Mutating a minibinder against a bacterial relaxase

The target is a bacterial relaxase, possibly one domain of it: MARGNKFNKTVRKRRIYNYHEIHLENGKRLDSYDHPIAKEIISRKATDLDMIDEKTYRAYLKEMNQKYSAGTKIHSNRYPELNGKLLERKLILEIPAINKNITDIERYKQIAKEYEVELRFMEE

The starting binder is: NVTYEEATAAFLRFDAAKDYDGLRRFLVENLQDNPDLRERFLNYADEYSEKHARREAAGGGSQ

The two are predicted to dock like this:
């Protein structure tokens, strides 16, 4: 099983977010969504930050803003209560918890903040 | 214990009543089998409680 698919499966099994694999009207798919209490838009990457360059990391963050920009509508047959509603509110990049321990992690957090993204560390 | 959906419904009922002590007790008692979700909801209970307290203080300070 590819690392990303395994990571997604692990998080779904923890039952900490109520929506997973959300299809959007723009044809994109969102990994997890937590609503209405949290209002969190969660993109998940099975990545080791110290194995990619800053350009690649910034590309991930820019892509999140492009996919989930204002006016992005949910198109979900699985979750009819969400269908036609707009994504809200906080963008979260969820990455393996091992990344917490890299020397430069505070720099990566500051870069994410430039894109209005919060990093979340999740055990894979 | 309760599901995510049941916990959400209860959270919203306690918030409407502004009963954050009751909310915290509910979460501790009814999410014993999911400590990760319990911690997430307890953190949000604190945020909602703090937001309510600030609104009360701002309203009370208008004189």

All structures and outcomes here are computed predictions, not laboratory measurements.

The first variant is Asp36Asn, in the binder's third helix, where the aspartate only grazes target Arg14 and Ile16. Against the template (the best design so far, here the starting one), it is predicted to leave a far poorer binder. No reliable bound arrangement emerges, and the aspartate's faint contacts don't explain so large a drop. The template stays.

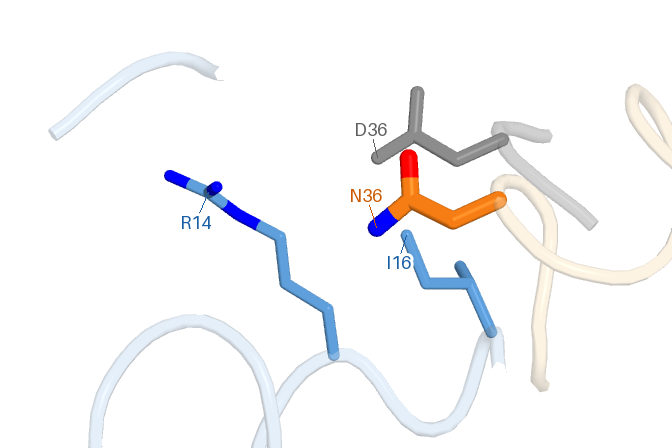
Asp36Asn with target Arg14 and Ile16, showing the old side chain in gray, the new one in orange and target residues in blue. These views use one predicted model apiece and draw its polar contacts as dashes; only those that persist from model to model count as bonds in the text.

Next, Tyr4Thr is paired with Arg40Leu. Tyr4, in the binder's first helix, lies against target Ile16, Tyr17 and Asn18 and hydrogen bonds to target Asp34. Binder Arg40, in the third helix, rests on target Ile16 and Tyr17, hydrogen bonds to the Ile16 backbone and forms salt bridges with target Asp34 and Glu40, despite the like charge of target Arg120 nearby. Compared with the template, the pair produces much looser predicted binding and is dropped. The binder has no dependable placement. Losing both an aromatic ring and a positive charge is a plausible cause, but this variant can't divide the blame.

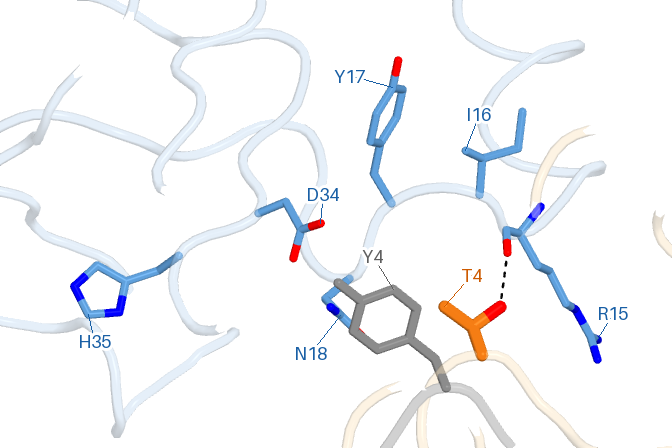
Tyr4Thr with target Arg15, Ile16, Tyr17, Asn18, Asp34 and His35.

Tyr44His changes a third-helix residue that sits on target Ile37 and Ala38 and hydrogen bonds to target Glu40. Predicted affinity goes up relative to the template, so His44 is carried forward. The histidine keeps the packing but not the hydrogen bond, which is evidently dispensable. A smaller ring may simply fit this spot more comfortably.

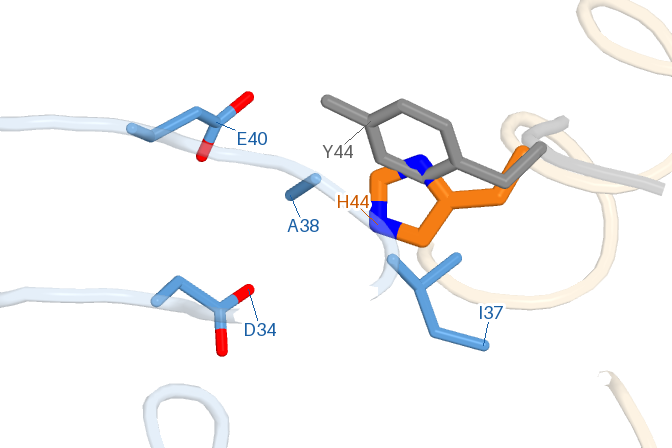
Tyr44His with target Asp34, Ile37, Ala38 and Glu40.

The following variant combines Tyr4Lys and Asn34Gln. Tyr4 spans target Ile16 to Asn18 and bonds to target Asp34, while binder Asn34, in a loop, hydrogen bonds to the backbone of target Arg14 and Arg15. With these mutations, predicted binding comes out weaker than for the template, and neither is kept. Lys4 touches target Asn18 and bonds to the Arg15 backbone, but gives up the tyrosine's other partners. Gln34 finds no lasting contact, perhaps because its extra carbon misplaces the amide. Either loss could account for the result.

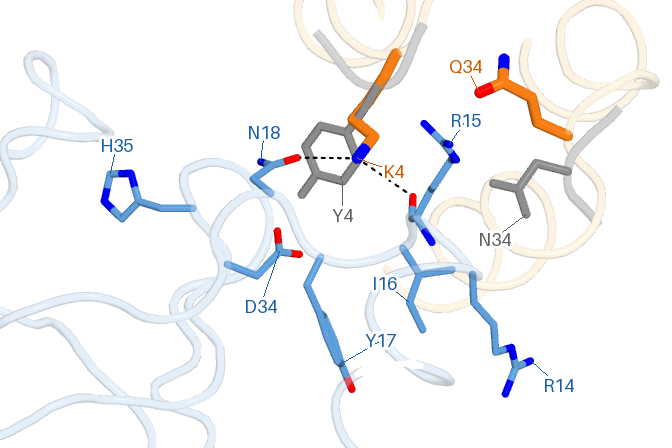
Tyr4Lys and Asn34Gln with target Arg14 through Asn18, Asp34 and His35.

Arg40Ile and His44Glu together replace the binder residue bridging target Asp34 and Glu40 and the ring lying on target Ile37 and Ala38. The prediction: a far worse binder than the template, which stays. The complex can't be modelled with confidence. Isoleucine cannot form salt bridges, and glutamate brings negative charge near an acidic patch, so both are reasonable suspects.

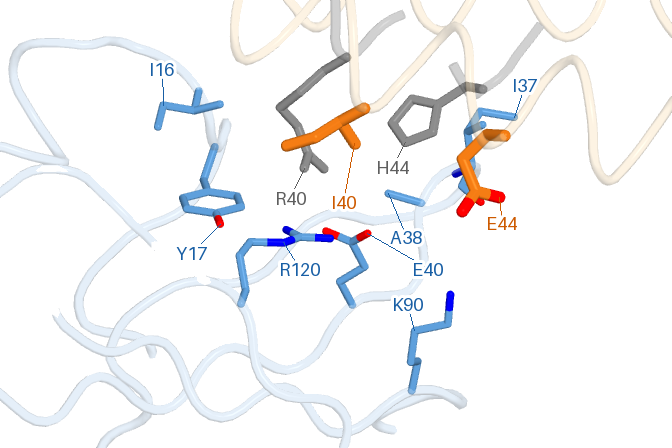
Arg40Ile and His44Glu with target Ile16, Tyr17, Ile37, Ala38, Glu40 and Arg120.

Phe11Glu and Tyr48Trp approach target Ile37 from the binder's first and third helices, respectively. Both original rings pack against it, and Tyr48 also hydrogen bonds to its backbone. What the pair does to predicted binding is weaken it greatly relative to the template, so it is discarded. No trustworthy complex emerges. A carboxylate is a poor neighbor for isoleucine, and tryptophan is bulkier than tyrosine and lacks its hydroxyl, but the two effects aren't separated.

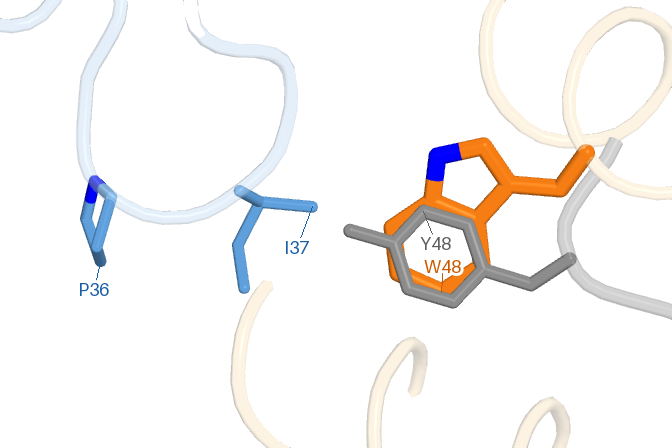
Tyr48Trp with target Pro36 and Ile37.

Arg40Lys with His44Lys puts lysine in place of both the arginine that pairs with target Asp34 and Glu40 and the histidine on target Ile37 and Ala38. Against the template, this is predicted to leave a poorer binder, and it isn't kept. Lys40 retains the salt bridges and the bond to the target Ile16 backbone, but no longer packs on Ile16 or Tyr17. Lys44 keeps the histidine's partners. Elsewhere, binder Asp33 gains a salt bridge with target Arg15, and binder Tyr48 stops packing on target Ile37. Retaining the charge may soften the damage, while the lost packing probably still costs something.

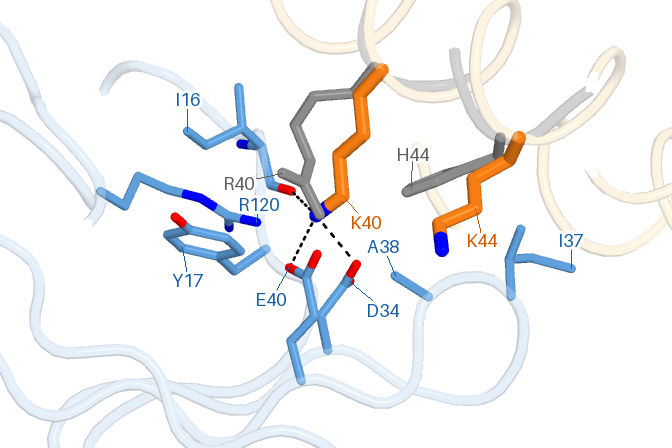
Arg40Lys and His44Lys with target Ile16, Tyr17, Asp34, Ile37, Ala38 and Glu40.

Val28Ala comes together with Asp36Met. Binder Val28, in the second helix, has no consistent contact with the target, and binder Asp36 just brushes target Arg14 and Ile16. The pair produces tighter predicted binding than the template, and both mutations are carried forward. Ala28 still makes no steady contact, whereas Met36 packs against target Arg14, and binder Tyr4 adds packing on target Asp34. Methionine lying along the arginine's hydrocarbon stem is an appealing explanation, though an indirect effect of Ala28 can't be excluded.

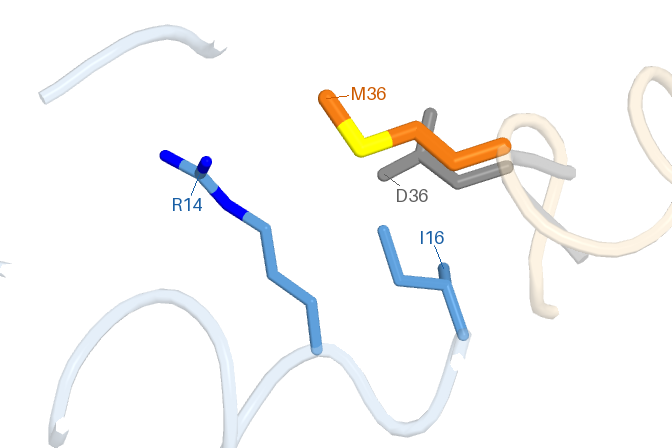
Asp36Met with target Arg14 and Ile16.

Tyr4Pro replaces the binder ring that now covers target Ile16, Tyr17, Asn18 and Asp34 and hydrogen bonds to the last of these. Predicted affinity goes down relative to the template, so the tyrosine stays. Pro4 touches only target Arg15, and binder Asn34 picks up a bond to that residue's backbone. Proline probably lacks the reach to cover the same surface, and it has no hydroxyl to offer the target's aspartate.

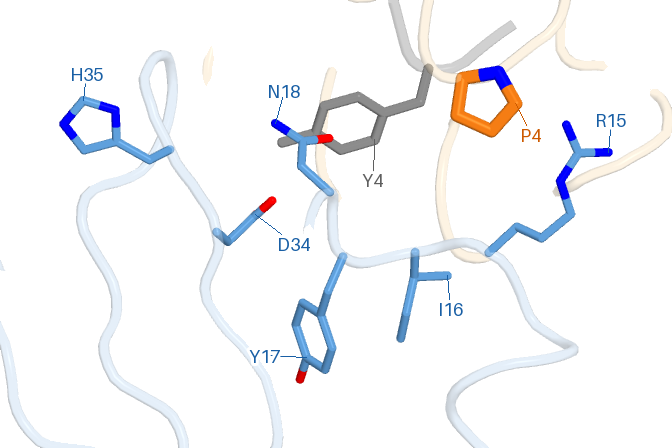
Tyr4Pro with target Arg15 through Asn18, Asp34 and His35.

Arg40Leu now appears alone, replacing the binder side chain that engages target Ile16, Tyr17, Asp34 and Glu40. With it, predicted binding comes out far weaker than for the template, which is unchanged. There is no convincing bound arrangement. Leucine presumably leaves the target's carboxylates without a partner. This mutation could be enough to explain the earlier result with Tyr4Thr, so that variant says little about threonine.

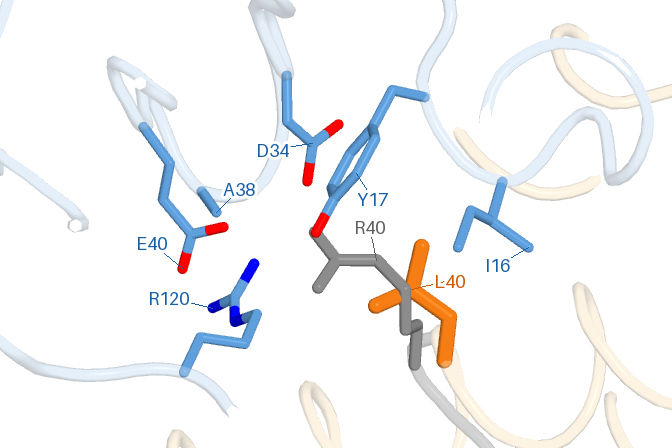
Arg40Leu with target Ile16, Tyr17, Asp34, Ala38, Glu40 and Arg120.

Thr8Lys alters a first-helix residue that, in the current template, rests against target Ile37. The prediction: a better binder, which becomes the new template. Lys8 packs on the same isoleucine with no new salt bridge, and binder Arg40 loses its hydrogen bond to the target Ile16 backbone. The contacts don't explain the gain. Lysine does generally suit a helix better than threonine, which may help.

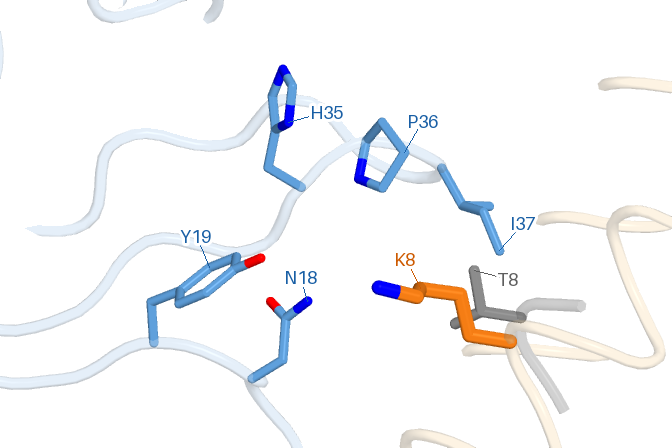
Thr8Lys with target Asn18, Tyr19, His35, Pro36 and Ile37.

His44Val swaps the binder ring on target Ile37 and Ala38 for a small, branched side chain. Its predicted effect is to weaken binding relative to the template, so His44 stays. Valine touches the same residues, but binder Tyr48 loses its packing on target Ile37. New contacts from binder Tyr4 to target Asn18, binder Leu12 to target Ile37 and binder Asn34 to the target Arg15 backbone don't make up the difference. Valine is a poor helix former and may unsettle the neighboring turn that holds Tyr48.

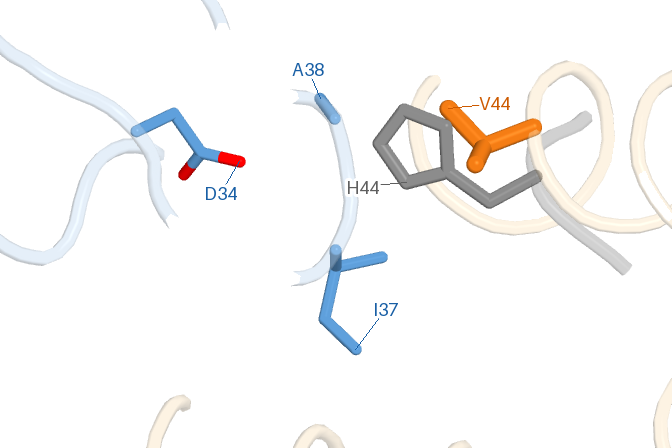
His44Val with target Asp34, Ile37 and Ala38.

Arg40His changes the binder arginine, which at this stage lies against target Tyr17 and forms salt bridges with target Asp34 and Glu40. Against the template, it is predicted to leave a far poorer binder and is set aside. His40 still touches Tyr17 and hydrogen bonds to Asp34, but the salt bridges are gone. Histidine is shorter and mostly neutral, which suggests this site needs both reach and a full positive charge.

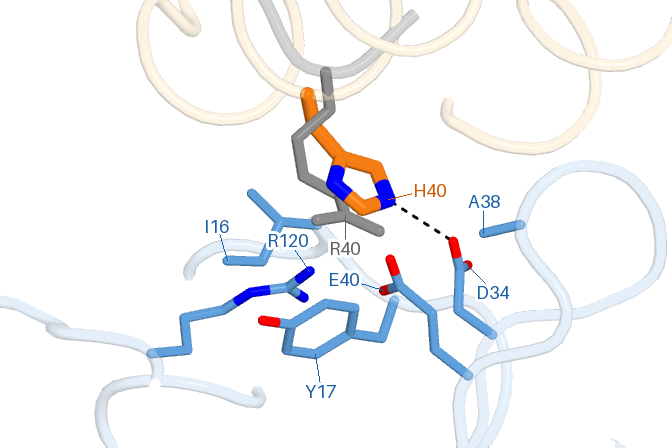
Arg40His with target Ile16, Tyr17, Asp34, Ala38, Glu40 and Arg120.

Met36Leu exchanges one hydrophobic residue for another where the binder now packs against target Arg14 and Ile16. Compared with the template, it produces about equivalent predicted binding, and Met36 is retained. Leucine makes only glancing contact with those residues, while binder Tyr4 gains a hydrogen bond to target Asn18. Methionine's closer packing therefore seems inessential, which is a reason not to credit it too readily for the earlier gain.

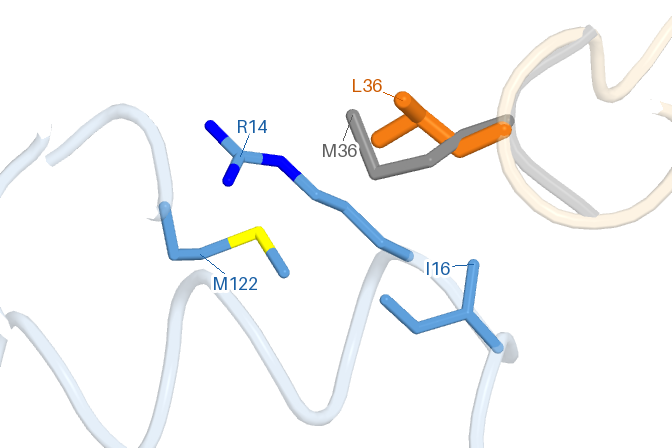
Met36Leu with target Arg14, Ile16 and Met122.

Tyr4His puts a smaller ring where the binder's tyrosine covers target Ile16 to Asn18 and both packs on and bonds to target Asp34. Predicted affinity goes down relative to the template, and the mutation is dropped. His4 keeps Tyr17 and Asn18 but loses Ile16 and Asp34, although binder Arg40 regains its bond to the target Ile16 backbone. Unlike position 44, this site seems to need the full length of tyrosine.

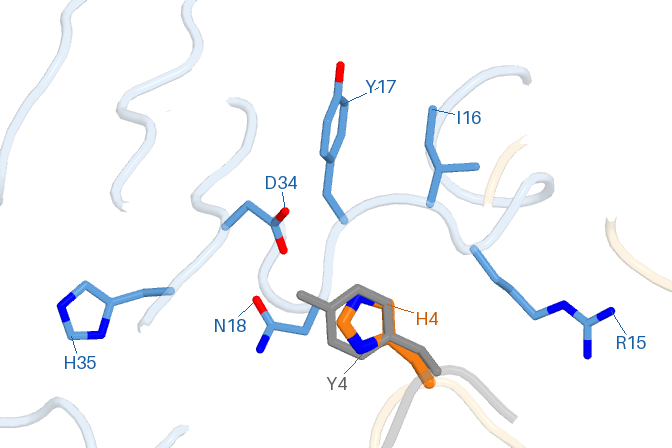
Tyr4His with target Arg15 through Asn18, Asp34 and His35.

Arg40His with His44Leu changes the binder's partner for target Tyr17, Asp34 and Glu40, along with its ring on target Ile37 and Ala38. With this pair, predicted binding comes out far weaker than for the template, which stands. His40 has only a hydrogen bond to target Asp34, while Leu44 keeps the previous partners. Binder Leu12 gains contact with target Ile37, and binder Phe41 loses it. Arg40His alone already causes a large predicted drop, so all that can be said of Leu44 is that it doesn't rescue it.

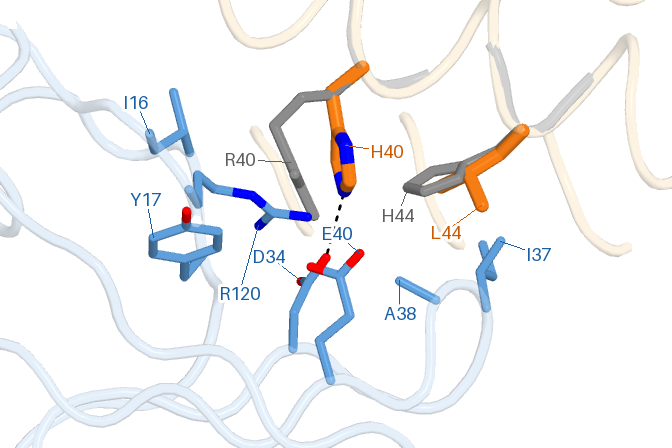
Arg40His and His44Leu with target Ile16, Tyr17, Asp34, Ile37, Ala38 and Glu40.

The best design overall carries Thr8Lys, Val28Ala, Asp36Met and Tyr44His. It is predicted to bind far better than the starting design, with a confidently modelled interface. Its sequence is: NVTYEEAKAAFLRFDAAKDYDGLRRFLAENLQDNPMLRERFLNHADEYSEKHARREAAGGGSQ

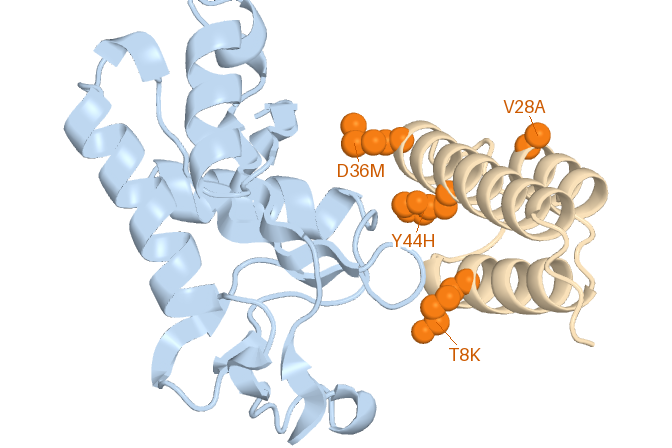
The whole final complex, with the target in pale blue, the binder in pale orange and side chains that differ from the start as orange spheres.

For this target, the predictions most strongly favor a long, positively charged side chain at binder position 40, facing target Asp34 and Glu40. Arginine does best, and every variant with leucine, isoleucine or histidine there is predicted to be far worse. They also favor tyrosine at binder position 4, where it covers target Ile16 to Asn18 and reaches Asp34, over proline or histidine.

Target Ile37 is the hydrophobic center, surrounded by binder Lys8, Phe11, Phe41, His44 and Tyr48. The predictions prefer lysine to threonine at 8, and histidine to tyrosine or valine at 44. Along target Arg14 to Ile16, the binder uses Asn34 for backbone hydrogen bonding, Leu37 for packing, and position 36, where methionine and leucine do about equally well and asparagine fares badly. Phe11, Asn34 and Tyr48 are changed only in pairs, and Leu37 and Phe41 not at all, so keeping them is a cautious default. Above all, the predictions argue against removing the charge at binder position 40 or shortening the tyrosine at position 4.